A tryptophan near the start of the chain is the landmark of this site on cytidine deaminase from Actinomycetes. The binder is a nanobody. Treat every structure and binding effect here as a prediction from modeling, with nothing measured.

Target sequence: MDWAALQDAARAASAHAYVPYSKYPVGAAALTEDGRIVTGANVENASYGLTLCAECSLVSALHMSGGGRLMAFSCVDGAGNILMPCGRCRQLLHEFRAPGMQLMTISGIKTMDEVLPDAFGPENLG

Starting nanobody: DVQLVESGGGLVQPGGSLRLSCAASESITDSNFMAWYRQGPGEQRELVAVILSRDSTLYADSVKGRFTISRDNAKNMVYLLMSNLRPEDTAVYYCNRINSKPWGQGTQVTVSS

Structure prediction before any mutation:
């Protein structure tokens, strides 16, 4: 497993996207701390505010396959171009981060804490 | 196919140290996710330590603070420095790229007084 293979998994997942409105499929893939690969694809809604990002189905798949934390994450469009998770999805991924979780970003490899600094997390609930 | 040769195992007393080495037949780069696994008698192979890009590391709880994974990409080598060894660490140790086959022969570590 390397970043190229993770990106290939993300791109393959984009084939499952439901994108009748934008025609812009997005796929995501992540490596869990115990070595599993979990994937997701975006699912659009006619009410655009209800659209589910690829990260939404990815974290659902994480828990449907046994839970755990994420070590590495990549998100791409159908052509394989690197994409950034939106702000909502950065918060979503932050919940399930392993220590030092890495993301492939448009400006290179970054940690989850670098892409969402000073995040609200479970420790803030007391 | 990528071949992996583990070495450096042996018999050691509790509290001792060993350094395991792993030689890969193909290039190891910063983008590769490398790991050490171990398999005790009658047990499943378990992930012990991971090294990601920029030498970011992650460890199983059972070895955290005692084991250190490192690599030398110029030499195609991955290492596991094991310290404060316990009888529970007795296993065959394997290195590999995460989610990859085939496995090497492994190297036996035996911790016994």
């Amino acid at each position: 497993m390397d970043w190229a293979a993770l990106q290939d998994a993300a791109r393959a997942a984009s084939a499952h996207a439901y994108v009748p409105y934008s025609k812009y499929p997005v796929g995501a893939a992540a490596l869990t701390e115990d070595g599993r690969i979990v994937t997701g694809a975006n699912v659009e809604n006619a009410s655009y505010g209800l659209t589910l990002c690829a990260e939404c189905s990815l974290v659902s798949a994480l828990h449907m396959s046994g839970g755990g934390r994420l070590m590495a994450f990549s998100c791409v469009d159908g052509a394989g171009n690197i994409l950034m998770p939106c702000g909502r999805c950065r918060q979503l991924l932050h919940e399930f981060r392993a220590p030092g979780m890495q993301l492939m970003t448009i400006s290179g490899i970054k940690t989850m804490d670098e892409v969402l600094p000073d995040a609200f997390g479970p420790e803030n609930l007391g | 196919d990528v071949q992996l040769v583990e070495s450096g195992g042996g018999l050691v007393q509790p509290g001792g140290s060993l350094r395991l080495s792993c030689a890969a037949s193909e290039s190891i780069t910063d983008s590769n996710f490398m790991a050490w696994y171990r398999q005790g008698p009658g047990e499943q192979r378990e992930l012990v330590a991971v090294i990601l890009s920029r030498d970011s590391t992650l460890y199983a709880d059972s070895v955290k603070g005692r084991f250190t994974i490192s690599r030398d990409n110029a030499k195609n080598m991955v290492y596991l420095l094991m310290s404060n060894l316990r009888p529970e660490d007795t296993a065959v140790y394997y290195c590999n790229r995460i989610n990859s086959k085939p496995w090497g022969q492994g190297t036996q570590v035996t911790v016994s007084s």

Numbering is sequential along each chain. Every step alters the template, the best design so far. Changed residues are always the binder's, and the partners they touch are the target's.

## Step 1: Ser31 and Leu58

Ser31, in CDR1, lies against the target's Trp3, their backbones hydrogen-bonded, while Leu58 in CDR2 rests on Met71 and Ala98. With Ser31 to Ile and Leu58 to Val, which binds more strongly, variant or template?

The template is predicted to win by far, and the variant finds no reliable pose. Branched isoleucine may crowd Trp3, or shorter valine may fall short of Met71.

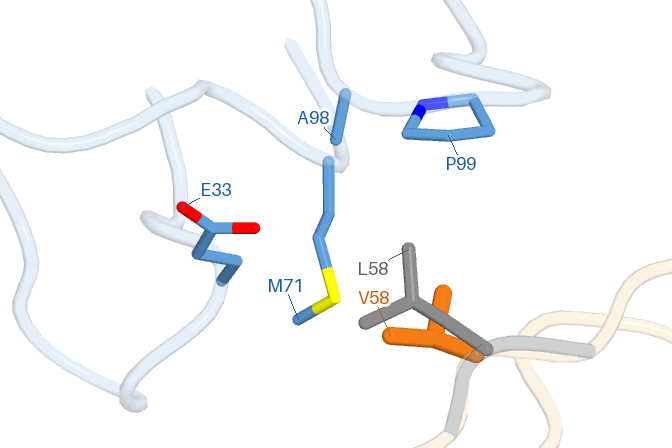
Leu58 to Val on the template's pose, near target Met71 and Ala98, with the old side chain gray, the new orange and the target blue. Only one of the repeated predictions is pictured each time, with dashes for its possible hydrogen bonds; the text follows the consensus of the predictions, so the two can differ.

## Step 2: Asn32 and Ser53

Asn32 in CDR1 only grazes Met1 and Asp2. Ser53 in CDR2 hydrogen-bonds to Trp3 and, through its backbone, to Gln102. Do Asn32 to Lys and Ser53 to Asn help or harm?

They harm predicted binding severely, leaving its geometry uncertain. Asparagine may fit less comfortably than the small serine, though lysine could also be responsible.

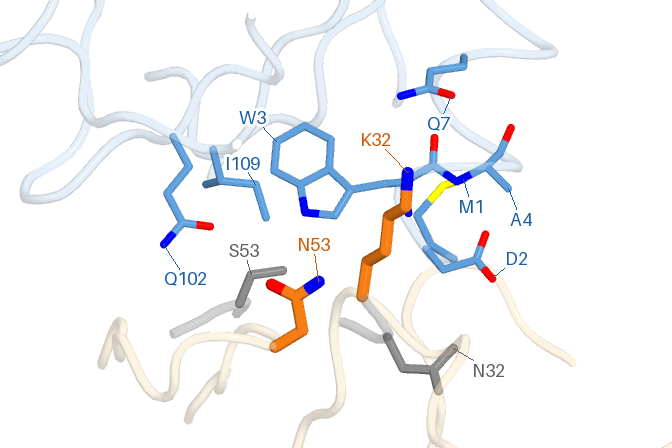
Ser53 to Asn and Asn32 to Lys on the template's pose, near target Met1, Trp3 and Gln102.

## Step 3: Leu52 and Arg54

In CDR2, Leu52 touches Met71 and Gln102. Arg54 lies along Ile109, hydrogen-bonds to its backbone and forms a salt bridge with Glu114. With Leu52 to Phe and Arg54 to Ser, would the nanobody be worse at holding its target, or better?

Much worse, the model predicts, with no dependable pose. Serine lacks the reach and charge for that salt bridge, and the new ring may also fit poorly.

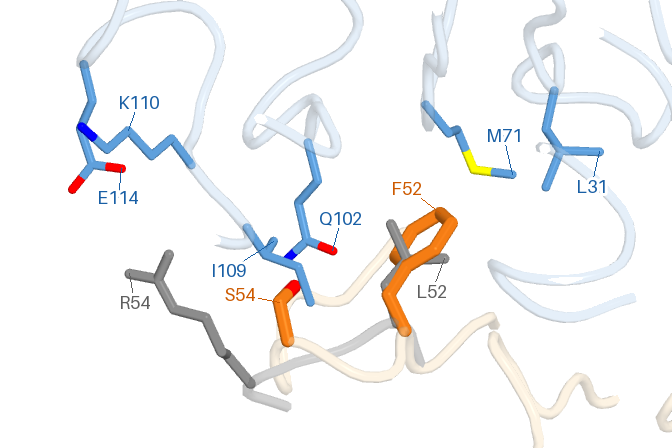
Leu52 to Phe and Arg54 to Ser on the template's pose, near target Met71, Ile109 and Glu114.

## Step 4: Phe33 and Ile98

Phe33 in CDR1 nestles among Met1, Asp2, Trp3, Leu31 and Ala72, and Ile98 in CDR3 also touches Leu31. Both hydrogen-bond to Met1, backbone to backbone. How does Phe33 to Tyr with Ile98 to Gln rank against the template?

Far below it in predicted binding, without a convincing placement. Both changes bring polar groups to a largely greasy patch, where shedding water is probably costly.

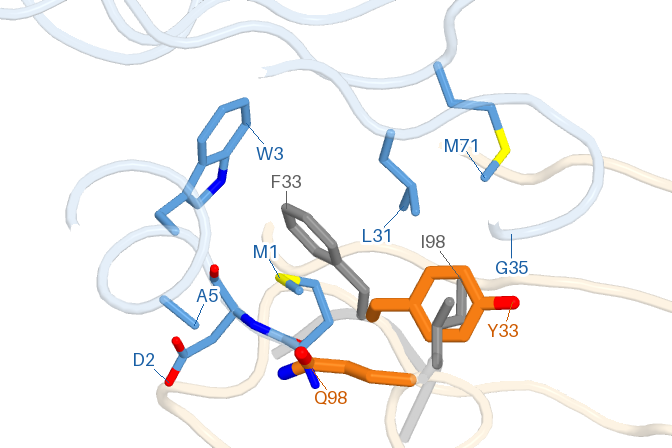
Phe33 to Tyr and Ile98 to Gln on the template's pose, near target Met1, Trp3 and Leu31.

## Step 5: Asn32 and Ser53 again

Asn32 still skims Met1 and Asp2, and Ser53 bonds to Trp3 and Gln102. Does Asn32 to Lys help or harm when paired with Ser53 to Gln?

The pair does heavy predicted harm, and no pose is trustworthy. Lysine is shared with step 2, but so is the loss of serine, so the cause stays open.

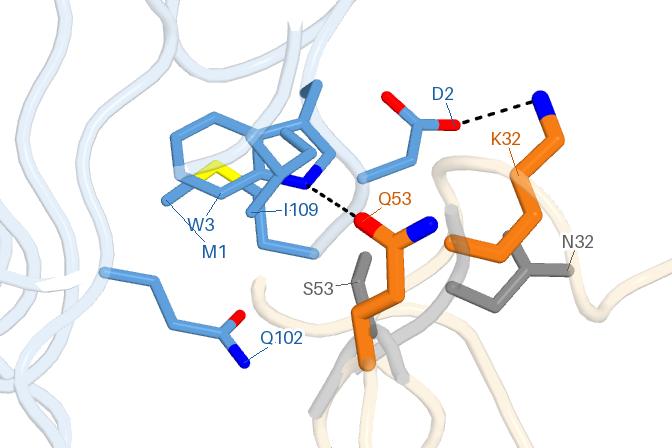
Ser53 to Gln and Asn32 to Lys, near target Met1, Trp3 and Gln102.

## Step 6: Arg54 and Ser100

Arg54 holds Ile109 and Glu114, while Ser100 in CDR3 hydrogen-bonds to the backbone of Met1. Would Arg54 to Asn with Ser100 to Thr give a better or worse binder?

A far worse one is expected, and its placement is unclear. Threonine keeps a hydroxyl, so the likelier cost is trading arginine for a short, neutral amide.

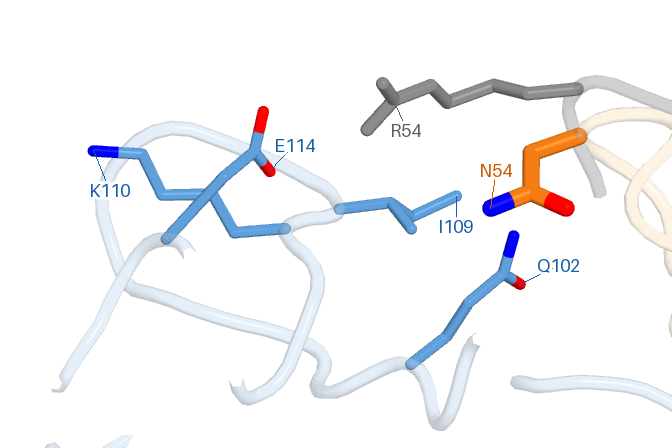
Arg54 to Asn on the template's pose, near target Ile109 and Glu114.

## Step 7: Ser31 and Asn99

Ser31 sits against Trp3, and Asn99 in CDR3 brushes Met1, Gly35 and Ile37. Which binds more strongly, the template or a variant with Ser31 to Trp and Asn99 to Ser?

The template appears much stronger in the model, which cannot place the variant with confidence. Asn99 has little contact to lose, so suspicion falls on the bulky tryptophan.

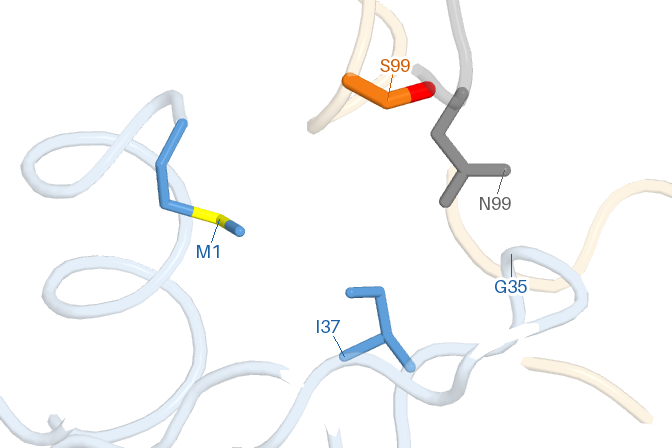
Asn99 to Ser, near target Met1, Gly35 and Ile37.

## Step 8: Asn32 and Arg54

Asn32 lies at the edge of Met1 and Asp2, and Arg54 reaches Ile109 and Glu114. Do Asn32 to Gln and Arg54 to Pro help or harm?

They harm predicted binding greatly. Gln32 stays peripheral, and Pro54 makes no lasting contact. The binder's Ser53 loses its bond to Trp3 and swaps its backbone bond to Gln102 for a side-chain one. Its Ser56 now touches Gln102, and its Ser100 releases Met1. Proline probably reshapes CDR2 besides removing the salt bridge.

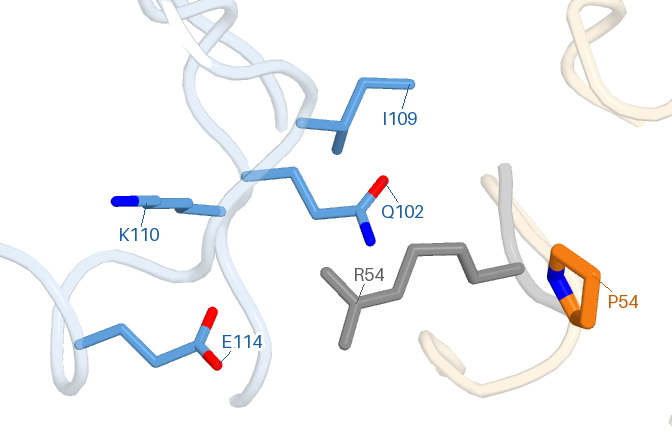
Arg54 to Pro, near target Gln102, Ile109 and Glu114.

## Step 9: Leu58 and Asn99

Leu58 covers Met71 and Ala98, while Asn99 hardly meets Met1, Gly35 and Ile37. Would a nanobody carrying Leu58 to Phe and Asn99 to Gln be worse at gripping the target, or better?

Better, by prediction, and this variant becomes the template. Phe58 keeps leucine's partners and adds Gly100 and Met101. Gln99 settles on Met1 and Ile37 and hydrogen-bonds to the backbone of Gly35, although the binder's Leu52 slips off Gln102. Both larger side chains seem to close gaps, and neither can take the credit alone.

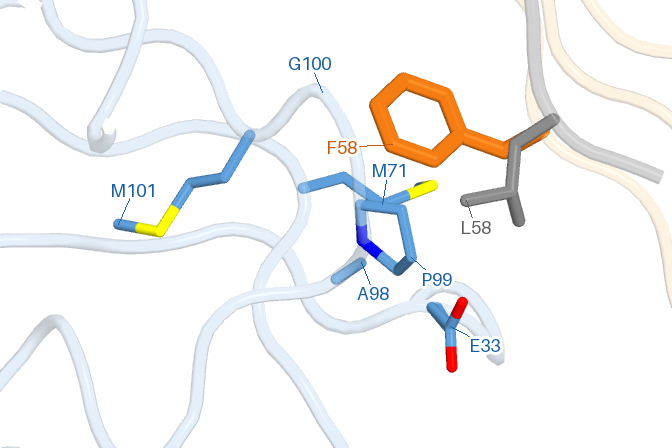
Leu58 to Phe, near target Met71, Ala98, Gly100 and Met101.

## Step 10: Phe33 and Ser53

In this template, Phe33 adds Leu6 to its partners around Trp3 and Leu31. Ser53 touches Ile109 besides bonding to Trp3 and Gln102. How does Phe33 to Leu with Ser53 to Ala rank?

The template is predicted to bind far more strongly, and the variant has no settled pose. Leucine probably underfills the ring's space, and alanine has no hydroxyl for Trp3.

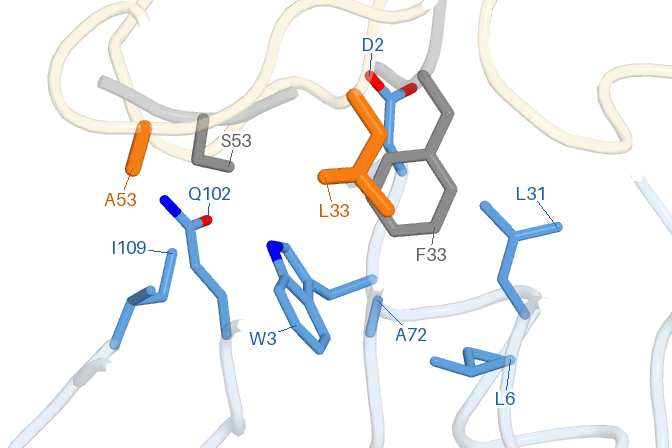
Phe33 to Leu and Ser53 to Ala, near target Trp3, Leu6, Leu31 and Gln102.

## Step 11: Ser53 and Gln99

Ser53 meets Trp3, Gln102 and Ile109. Gln99 rests on Met1 and Ile37 and bonds to the backbone of Gly35. Do Ser53 to Gln and Gln99 to Glu help or harm?

The predicted harm is large. Yet Gln53 keeps serine's contacts and also leans on Trp3, and the binder's Leu52 regains Gln102. Glu99 keeps its packing but loses the Gly35 bond, plausibly because a carboxylate cannot donate hydrogen to a backbone carbonyl. That loss may not explain the whole drop.

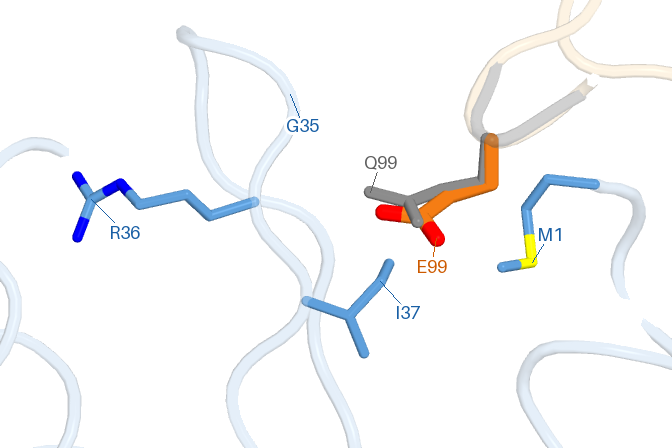
Gln99 to Glu, near target Met1, Gly35 and Ile37.

## Step 12: Asn32 and Ser56

Asn32 grazes Met1 and Asp2, and Ser56 in CDR2 scarcely reaches Gly100 and Gln102. Given Asn32 to Ser and Ser56 to Thr, would the nanobody fare worse against its target, or better?

Better, the model predicts, and both changes join the template. Ser32 remains marginal, while Thr56 presses on Gly100 and hydrogen-bonds to Gln102. The binder's Ser31 also shows packing against Trp3, as it did at the start. Threonine's methyl may add surface and steady its hydroxyl, though Ser32 could contribute indirectly.

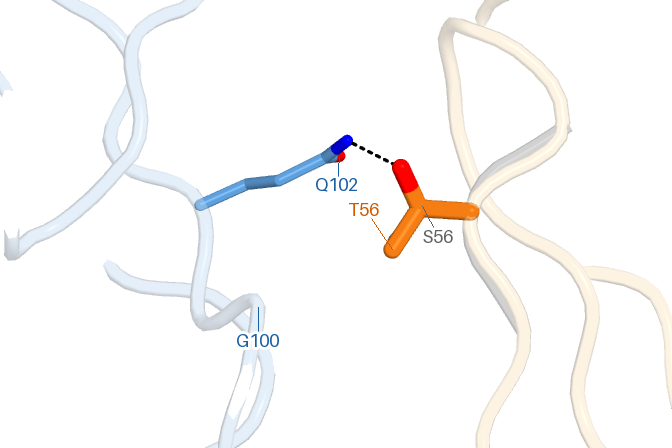
Ser56 to Thr, near target Gly100 and Gln102.

## Step 13: Arg54 and Phe58

Arg54 bonds to Glu114 and the backbone of Ile109, and Phe58 spans Met71, Ala98 and Gly100. Which is stronger, the template or a variant with Arg54 to Ser and Phe58 to Leu?

The template, by a wide predicted margin, with the variant's pose unresolved. Leucine served in the starting design, so losing arginine seems the greater cost.

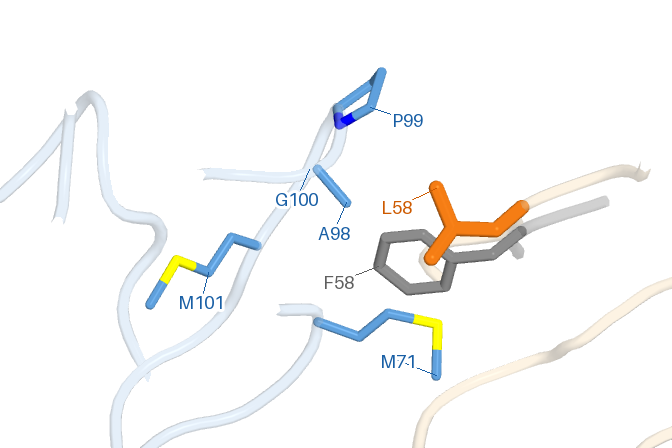
Phe58 to Leu, near target Met71, Ala98 and Gly100.

## Step 14: Ser31 and Ser100

Ser31 lies against Trp3 with their backbones bonded, and Ser100 now only brushes Met1. Do Ser31 to Tyr and Ser100 to Met help or harm?

They sharply harm predicted binding, and no clear pose emerges. As in steps 1 and 7, a larger residue 31 may block the close approach to Trp3, although it never changes alone.

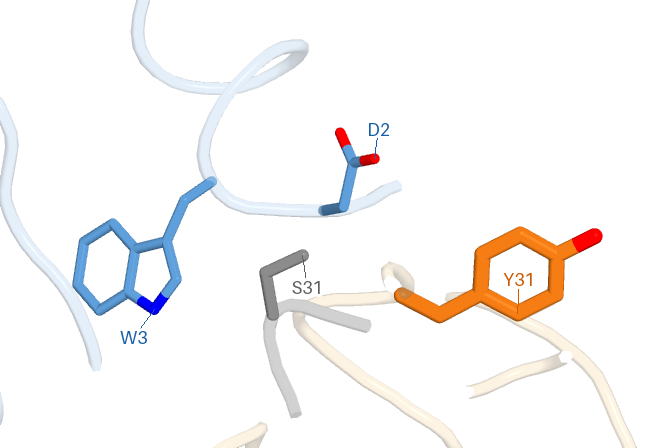
Ser31 to Tyr on the template's pose, near target Asp2 and Trp3.

## Step 15: Phe58 and Ile98

Phe58 covers Met71, Ala98 and Gly100, while Ile98 touches Leu31 and shares a backbone bond with Met1. Would Phe58 to Leu with Ile98 to Phe be better or worse?

Much worse, by prediction. Phe98 keeps isoleucine's contacts and adds Gly35 and Met71, while Leu58 touches only Glu33 and Met71. Elsewhere, packing is lost between the binder's Ser31 and Trp3, its Phe33 and Leu6, and its Thr56 and Gly100. The new ring may wedge the surfaces apart, compounding the smaller residue 58.

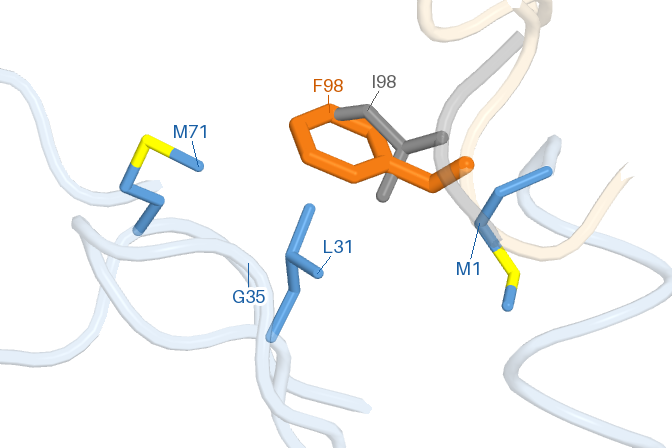
Ile98 to Phe, near target Met1, Leu31, Gly35 and Met71.

## Step 16: Ser53 and Arg54

Ser53 bonds to Trp3 and Gln102, and Arg54 to Ile109 and Glu114. How does Ser53 to Arg with Arg54 to Leu rank against the template?

The template is expected to bind far more strongly, and the variant cannot be reliably placed. Moving arginine back by one position probably points its charge elsewhere, and leucine offers Glu114 nothing.

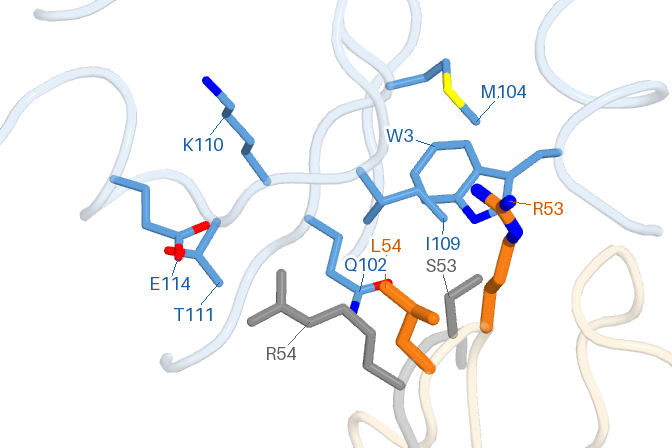
Ser53 to Arg and Arg54 to Leu on the template's pose, near target Trp3, Ile109 and Glu114.

## What the target wants

The best design is the template from step 12, carrying Asn32 to Ser, Ser56 to Thr, Leu58 to Phe and Asn99 to Gln. It is predicted to bind far better than the start, with a confidently modeled interface.

Final nanobody: DVQLVESGGGLVQPGGSLRLSCAASESITDSSFMAWYRQGPGEQRELVAVILSRDTTFYADSVKGRFTISRDNAKNMVYLLMSNLRPEDTAVYYCNRIQSKPWGQGTQVTVSS

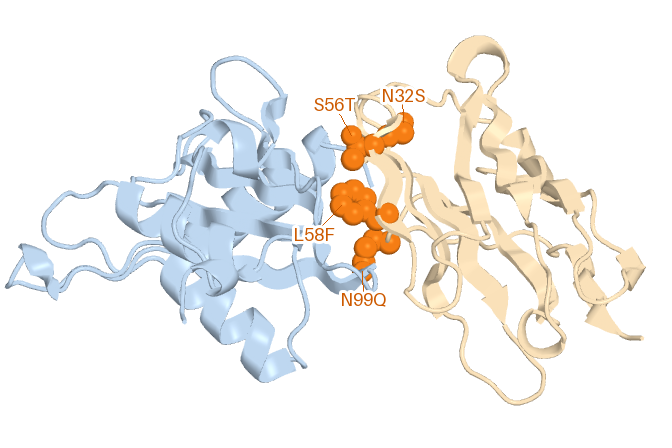
The final complex, with the target pale blue, the binder pale orange and changed side chains as orange spheres.

The predictions favor a nonpolar core, with the binder's Phe33 and Ile98 on the target's Leu31 and their backbones bonded to its Met1. The binder's Val50, Leu52 and Phe58 cover the target's Met71, and framework Leu47 touches its Asp34. Around this core, the predictions favor small serines at binder positions 31 and 53 beside the target's Trp3, and a long, positive Arg54 for its Glu114. At the rim, modest growth looks useful: the binder's Thr56 meets the target's Gln102, Phe58 extends to its Gly100, and neutral Gln99 bonds to its Gly35.

Because changes always come in pairs, each preference is an inference. With that caution, the predictions argue against bulk at binder position 31, replacing Phe33, Ser53 or Arg54, a polar or aromatic residue at 98, and negative charge at 99.